# Nanobody substitutions against a SnoaL-like enzyme

A tryptophan on a β-strand was the most distinctive residue of this site, which also took in helical leucines and several charged side chains. The target was a putative SnoaL-like aldol condensation-catalyzing enzyme from Streptomyces, and the binder was a nanobody. All structures and binding effects described here came from computational prediction, and none was measured.

Target sequence: MSTPEQNRELVLTAFDTLFGKRDYEAAQEFWSEDYRQHSRHIPPGREGLFDLVRALPATLRYDNQLAVAEGDYVMLYGRYSGTGDAAAVVADVVHVENGRLTEHWDVWEDEASRAESASGLPMFGDHFPPDRAG

Starting nanobody: EVQLVESGGGLVQPGRSLTLSCAASGFTFSDYSMTWYRQAPGKQRELVAFISDDGIEYADSVKGRFTISRDNAKNSIYLQMNSLRPEDTALYYCAAMNVRLRRGFQVEHYWGQGTQVTVSS

Computed backbone of the complex, before any changes:
């Protein structure tokens, strides 16, 4: 039986393995065969997720700002960048069972520039991204 | 209308070669990464070869024997299969995927009908 802290570290390592290293062989040991995806656009299953990542540019980066665990759930607040499109800020929720990621949900938003921010405070980290051209 | 049409499958003896083709239409071909998959009876579909602007990947079971190539002028990909083995017997599928990052992932994913490859004495 894993602790919430162990679950948090497992999910962070899994995300680095898949999105950072793009090591699909190693990633298969983190994502369960029965993995279920609730994200709006990700094709079903573990293989759908891996195929999606393969189709993204090699310059893709994931950065994590916060990861918290409660029971068998881990919630991540992070940022995807490096695709040529605007960066995105994402909240991910991951269920862990028997040392593997079994289920995932997410919510996404485009990262606001300073001009787009009503509060004047960035959505991620301490700095705004550059304003979009025009 | 999007179409992916595989061809070139057939019955061959072990040790021989085949070339599979996949002709694409109905989308901007150069924007998509392309994959060959295969599925044998009673088994899960598996990735065989992948090609994108960033490079090429192969399944370990086919490295050194299979070669994927791409011709954007003909909107086609190919799979050269050398030194064929009975375990390469499968229905081979072509697939195309494009992913953008705009308020989440924006995914376009298309599949062909498949072409049968049978390797037996």
């Amino acid at each position: 039986m894993s602790t919430p802290e162990q679950n948090r570290e497992l999910v962070l390592t899994a995300f680095d393995t898949l999105f950072g290293k793009r090591d699909y062989e190693a990633a298969q040991e983190f994502w369960s065969e029965d993995y279920r995806q609730h994200s709006r656009h990700i094709p079903p299953g573990r293989e759908g997720l891996f195929d999606l990542v393969r189709a993204l540019p090699a310059t893709l980066r994931y950065d994590n700002q916060l990861a918290v665990a409660e029971g068998d759930y881990v919630m991540l607040y992070g940022r995807y960048s490096g695709t040529g499109d605007a960066a995105a800020v994402v909240a991910d929720v991951v269920h862990v069972e028997n040392g593997r990621l079994t289920e995932h949900w997410d919510v996404w938003e485009d990262e606001a520039s300073r001009a787009e921010s009503a509060s004047g405070l960035p959505m991620f980290g301490d700095h705004f991204p550059p304003d979009r051209a025009g | 209308e999007v179409q992916l049409v595989e061809s070139g499958g057939g019955l061959v003896q072990p040790g021989r070669s085949l070339t599979l083709s996949c002709a694409a239409s109905g989308f901007t071909f150069s924007d998509y990464s392309m994959t060959w998959y295969r599925q044998a009876p009673g088994k899960q579909r598996e990735l065989v070869a992948f090609i994108s602007d960033d490079g090429i990947e192969y399944a370990d079971s086919v490295k050194g024997r299979f070669t994927i190539s791409r011709d954007n002028a003909k909107n086609s990909i190919y799979l050269q299969m050398n030194s064929l083995r009975p375990e390469d017997t499968a229905l081979y599928y072509c697939a195309a995927m494009n992913v953008r990052l705009r308020r989440g992932f924006q995914v376009e994913h298309y599949w062909g009908q498949g072409t049968q490859v049978t390797v037996s004495s």

Numbering ran sequentially along each chain, without an antibody scheme. In the starting model, CDR3 lay against the target's Trp108, Leu52 and Leu56, while CDR2 and the framework met its Asp51, Arg54 and Ala58. Each design was made from, and compared with, the incumbent, meaning the best design so far.

1. The first design put glycine in place of Leu101, a CDR3 residue that packed against the target's Tyr80, Thr83, Asp85, Ala88 and Trp108 and made a backbone hydrogen bond to Asp85. The substitution was expected to reduce affinity greatly. No reliable pose emerged, but removing the side chain probably emptied a well-filled space and loosened the loop.

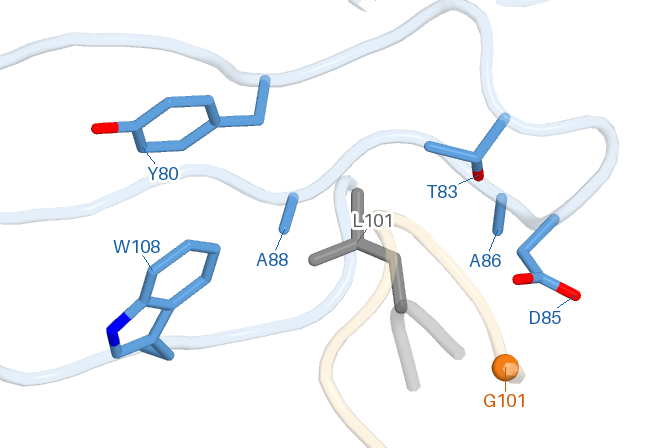
Glycine (orange) in place of Leu101 (gray), overlaid on the earlier pose, with target residues including Tyr80, Asp85 and Trp108 in blue. The close-ups each come from a single predicted structure, whose polar contacts are dashed; the text counts only contacts that most of the models share.

2. Phenylalanine went in place of Met97, which lay in CDR3 against the target's helical Asp51, Leu52 and Ala55. A large reduction in affinity was expected. The binder could not be placed with confidence; a rigid ring may have fitted poorly where methionine could bend along the helix.

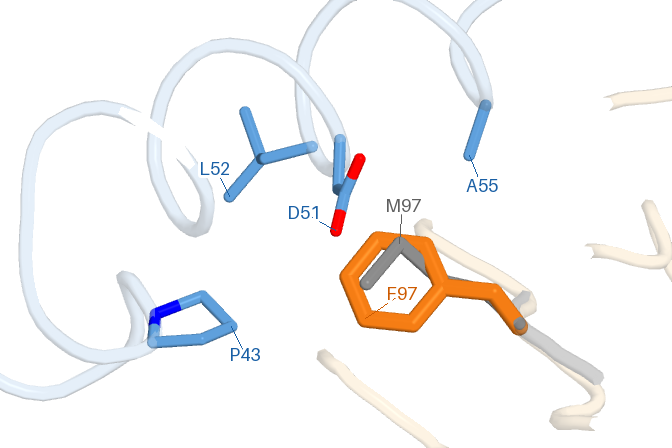
Phenylalanine in place of Met97, with target Pro43, Asp51, Leu52 and Ala55.

3. Arg103 of CDR3 hydrogen-bonded to the target's Asp110 through its backbone. With serine in its place, affinity was expected to stay about the same, and the incumbent stood. Serine kept that bond and added a side-chain bond to Asp110 and a backbone bond to target His41. Elsewhere, Met97 lost its packing with target Leu52, and Phe105 with target Ile42, so gains and losses may have cancelled.

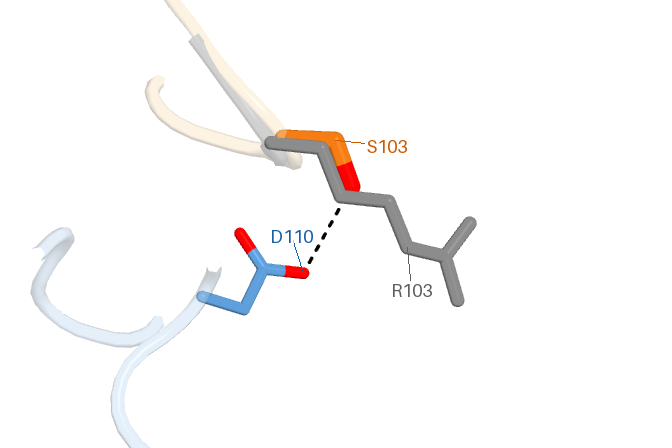
Serine in place of Arg103, with target Asp110.

4. In CDR2, valine was tried in place of Asp54, which rested on the target's Ala58 and hydrogen-bonded to its backbone. This was expected to reduce affinity sharply. The pose was uncertain, but valine's side chain cannot form a hydrogen bond, which suggested the loss of a polar anchor.

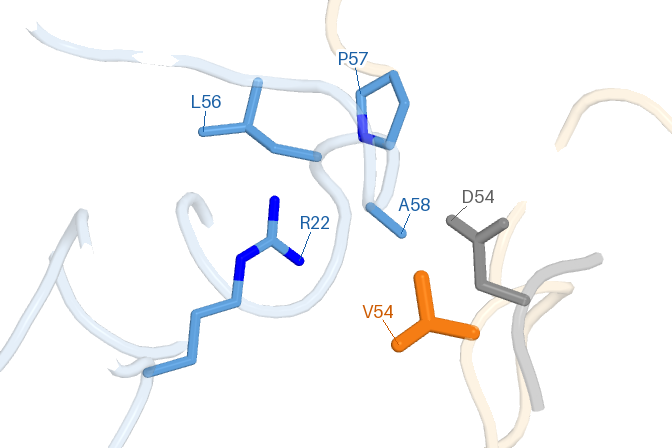
Valine in place of Asp54, with target Arg22, Leu56, Pro57 and Ala58.

5. This design carried isoleucine in place of Gly104, a CDR3 residue that only grazed the target's Trp108. Expected affinity fell steeply, and no dependable pose was found. There may have been no room for a branched side chain, or the loop may have needed backbone angles that only glycine adopts easily.

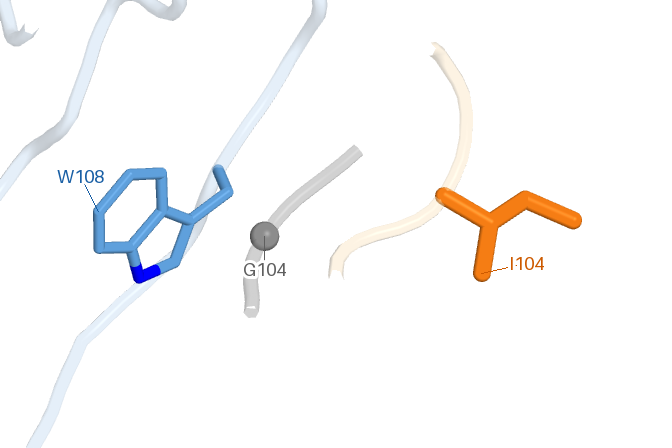
Isoleucine in place of Gly104, overlaid on the earlier pose, with target Trp108.

6. Tyrosine went in place of Glu57, the CDR2 residue that formed a salt bridge with the target's Arg54. The change was expected to reduce affinity. The model left the new arrangement unsettled. Tyrosine can stack against arginine, but a neutral ring was probably a poor exchange for a complementary charge.

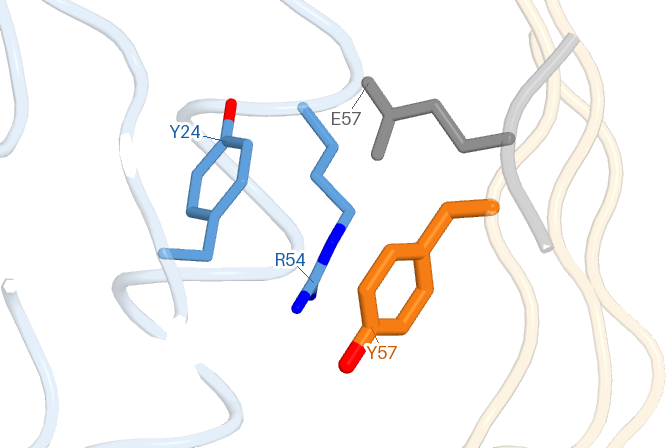
Tyrosine in place of Glu57, with target Tyr24 and Arg54.

7. Next came valine in place of Phe105, whose ring reached from CDR3 to the target's Ile42, Leu52, Leu56 and Trp108. Reduced affinity was expected. Valine touched Trp108 and target His41, making a backbone hydrogen bond to the latter, but missed the three aliphatic residues. Nearby, Val99 gained target Ala55, and Leu101 traded target Ala88 for Leu56. These adjustments apparently could not replace the hydrophobic surface the ring had covered.

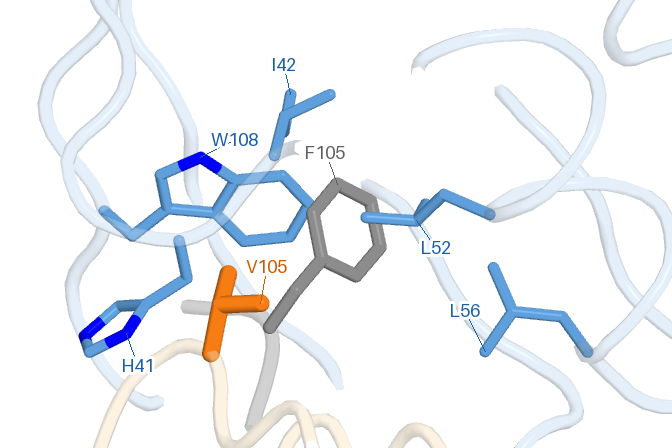
Valine in place of Phe105, with target His41, Ile42, Leu52, Leu56 and Trp108.

8. Methionine was put in place of Leu101, among the target's Tyr80, Thr83, Asp85, Ala88 and Trp108. This substitution was expected to enhance affinity, and the design became the incumbent. Methionine touched target Ala87 instead of Ala88 and kept the other contacts, including the backbone bond to Asp85. Its unbranched chain may have settled more comfortably, although so small a shift did not clearly explain the gain.

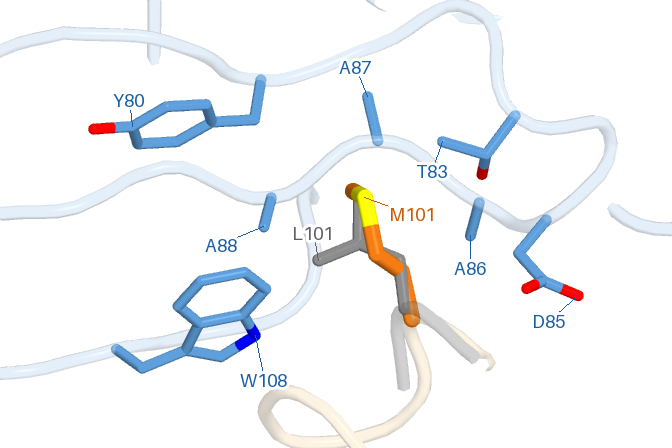
Methionine in place of Leu101, with target Tyr80, Asp85, Ala87, Ala88 and Trp108.

9. Isoleucine in place of Gly104 was tried on the Met101 incumbent, where the glycine lightly brushed the target's His41 and Trp108. It was expected to reduce affinity greatly, again without a trustworthy pose. The same result on two backgrounds suggested a constraint belonging to position 104 itself.

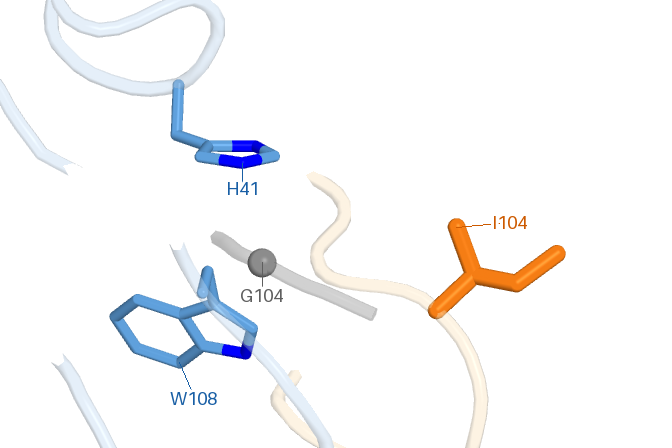
Isoleucine in place of Gly104, overlaid on the earlier pose, with target His41 and Trp108.

10. Glutamine went in place of Phe105, which still lay against the target's Ile42, Leu52, Leu56 and Trp108. The expected reduction in affinity was large, and the binder had no well-defined position. Burying a polar amide among these hydrophobic residues was probably costly, on top of losing the ring.

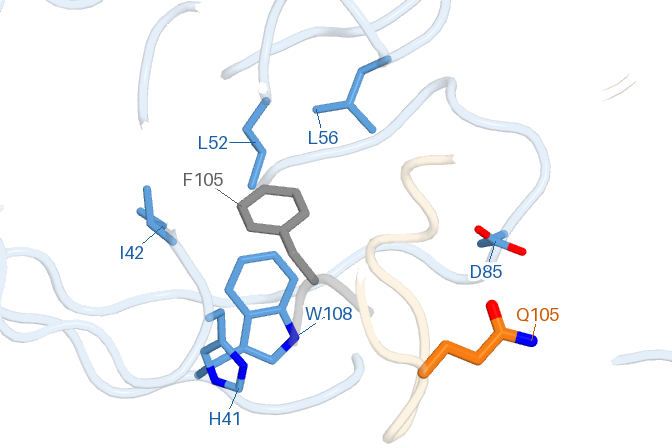
Glutamine in place of Phe105, overlaid on the earlier pose, with target Ile42, Leu52, Leu56 and Trp108.

11. Met101 contacted the target's Tyr80, Thr83, Asp85, Ala87 and Trp108. Alanine in its place was expected to reduce affinity severely. No contacts could be assigned reliably, but a methyl group presumably left most of the space unfilled. Since alanine is less flexible than glycine, this also argued that loop mobility alone had not accounted for the first design's result.

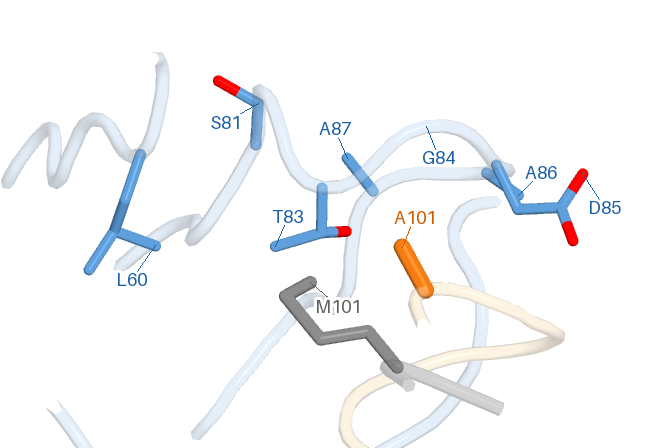
Alanine in place of Met101, with target residues including Thr83, Asp85 and Ala87.

12. Leucine was tried in place of Val99, which sat in CDR3 against the target's Leu52 and Leu56. Affinity was expected to be much reduced, and no convincing pose resulted. Although both side chains are hydrophobic, one extra carbon may have been too much so close to the helix.

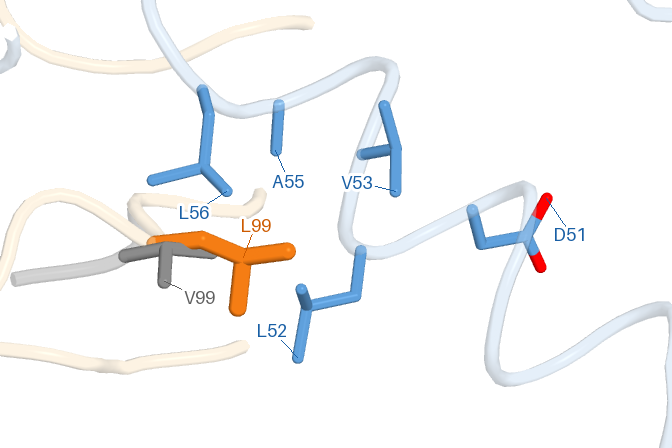
Leucine in place of Val99, overlaid on the earlier pose, with target Leu52, Ala55 and Leu56.

13. This design had lysine in place of Met97, beside the target's Asp51, Leu52 and Ala55. It was expected to reduce affinity markedly. Lysine could in principle pair with Asp51, but there was no secure pose to support that. More likely, its charge was unwelcome against Leu52 and Ala55.

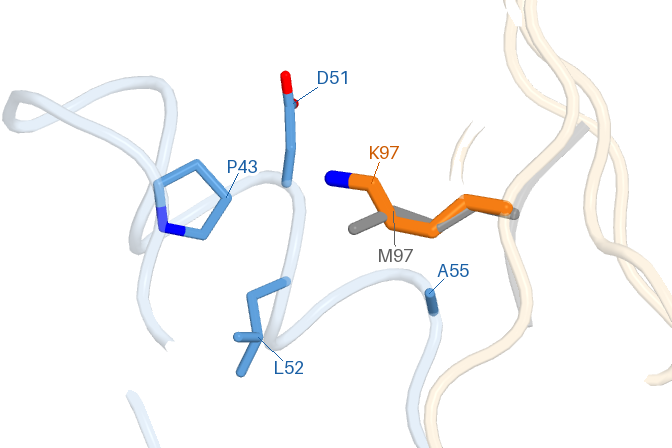
Lysine in place of Met97, with target Pro43, Asp51, Leu52 and Ala55.

14. Histidine went in place of Met101, which touched the target's Tyr80, Trp108 and the loop around Asp85. A large loss of affinity was expected, with the pose left in doubt. A rigid, polar ring probably could not pack where the aliphatic chains of leucine and methionine had.

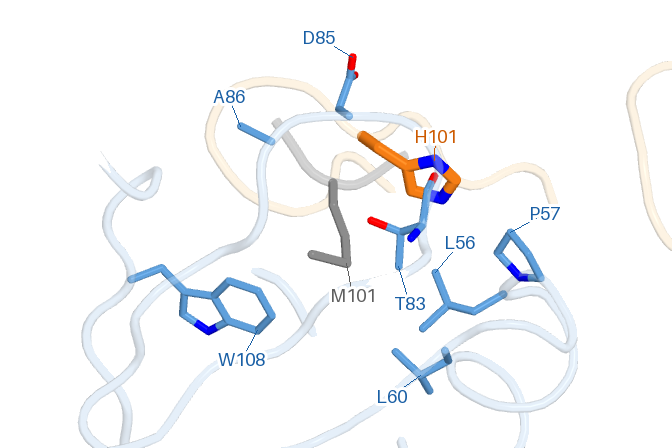
Histidine in place of Met101, with target residues including Thr83, Asp85 and Trp108.

15. Glycine was put in place of Arg103, whose contact was the backbone hydrogen bond to the target's Asp110. Enhanced affinity was expected, and Gly103 joined Met101 in the incumbent. The bond persisted and nothing was added, so the contacts did not explain the gain. Because serine had made little difference, glycine's backbone freedom seemed a likelier cause than simply shedding arginine's charge.

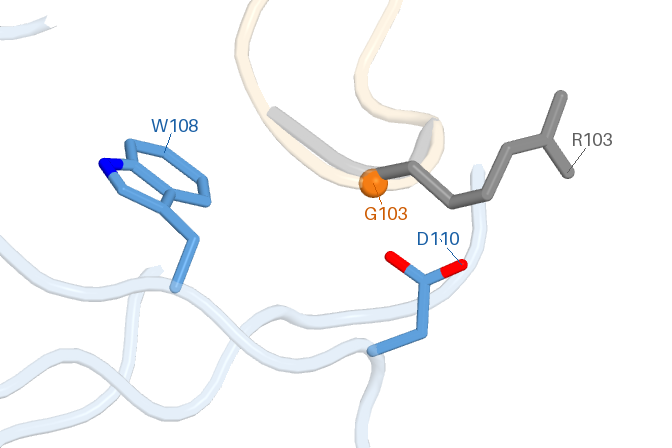
Glycine in place of Arg103, with target Trp108 and Asp110.

16. Next came isoleucine in place of Val99, against the target's Leu52 and Leu56. This was expected to reduce affinity greatly. Isoleucine kept both contacts and added target Ala55, so lost packing was no explanation. Taken with the leucine result, it suggested a tight space in which extra contact meant crowding.

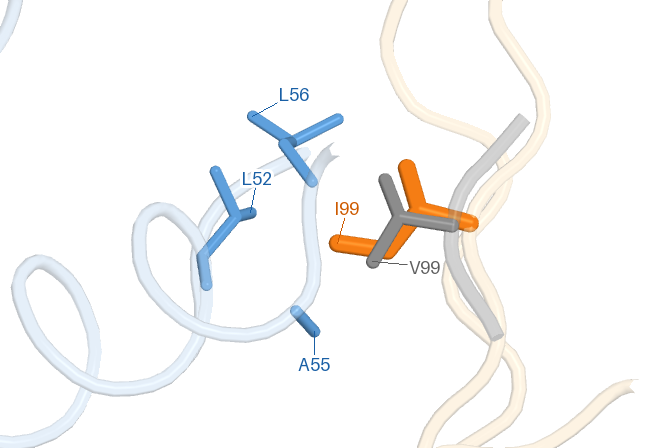
Isoleucine in place of Val99, with target Leu52, Ala55 and Leu56.

17. Tryptophan went in place of Phe105, among the target's Ile42, Leu52, Leu56 and Trp108. The substitution was expected to enhance affinity and was carried forward. The indole retained all these partners and also reached target His41 and Tyr80. It probably filled the hydrophobic patch more completely, consistent with the poorer showing of the smaller valine and the polar glutamine.

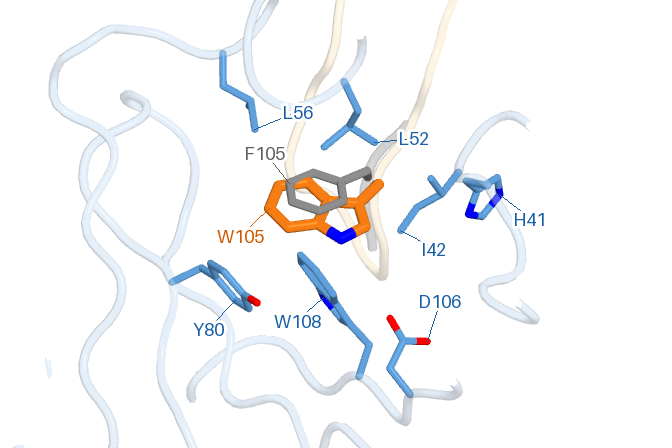
Tryptophan in place of Phe105, with target His41, Ile42, Leu52, Leu56, Tyr80 and Trp108.

18. Phenylalanine was tried in place of Asp54, the CDR2 residue hydrogen-bonded to the backbone of the target's Ala58. Expected affinity dropped sharply. The ring lay on target Leu56 and Pro57 and no longer engaged Ala58, while the binder's Ser33 and Glu57 picked up target Ala55 and Tyr24, respectively. As with valine, a hydrophobic side chain apparently could not make up for the hydrogen bond.

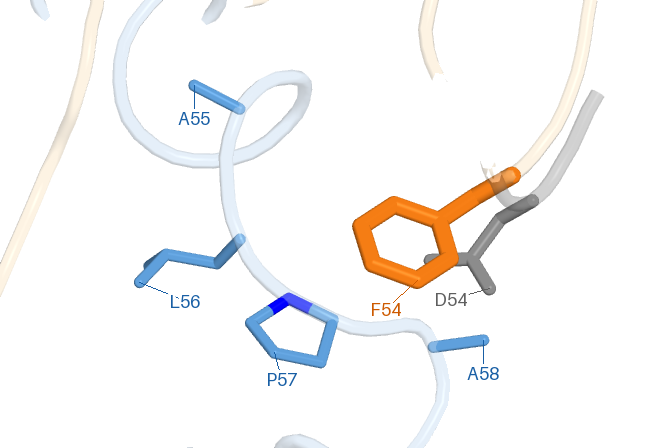
Phenylalanine in place of Asp54, with target Ala55, Leu56, Pro57 and Ala58.

The best design overall combined methionine in place of Leu101, glycine in place of Arg103 and tryptophan in place of Phe105. Together they were expected to enhance affinity greatly over the start, though the interface was modelled with only moderate confidence.

Final nanobody: EVQLVESGGGLVQPGRSLTLSCAASGFTFSDYSMTWYRQAPGKQRELVAFISDDGIEYADSVKGRFTISRDNAKNSIYLQMNSLRPEDTALYYCAAMNVRMRGGWQVEHYWGQGTQVTVSS

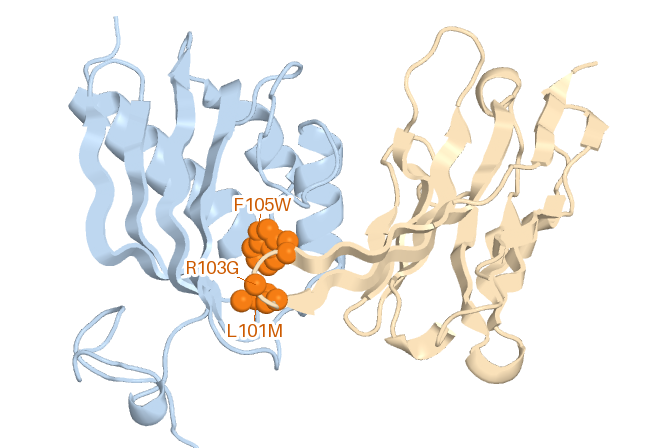
The whole final complex, with the target pale blue, the binder pale orange and the side chains that differ from the start as orange spheres.

The predictions favored a binder whose CDR3 filled the hydrophobic surface around the target's Trp108, with a large aromatic at position 105 and a long, flexible, nonpolar chain at 101. Against the target helix they preferred Met97 and the compact Val99, and within the loop they preferred glycine at both 103 and 104. In CDR2 they favored keeping Asp54 for the backbone of target Ala58, and Glu57 for the charge of target Arg54.

The changes to avoid, by the same predictions, were smaller or polar residues at 101 and 105, added bulk at 99 or 104, a ring or positive charge at 97, and hydrophobic or aromatic replacements for those two CDR2 acids.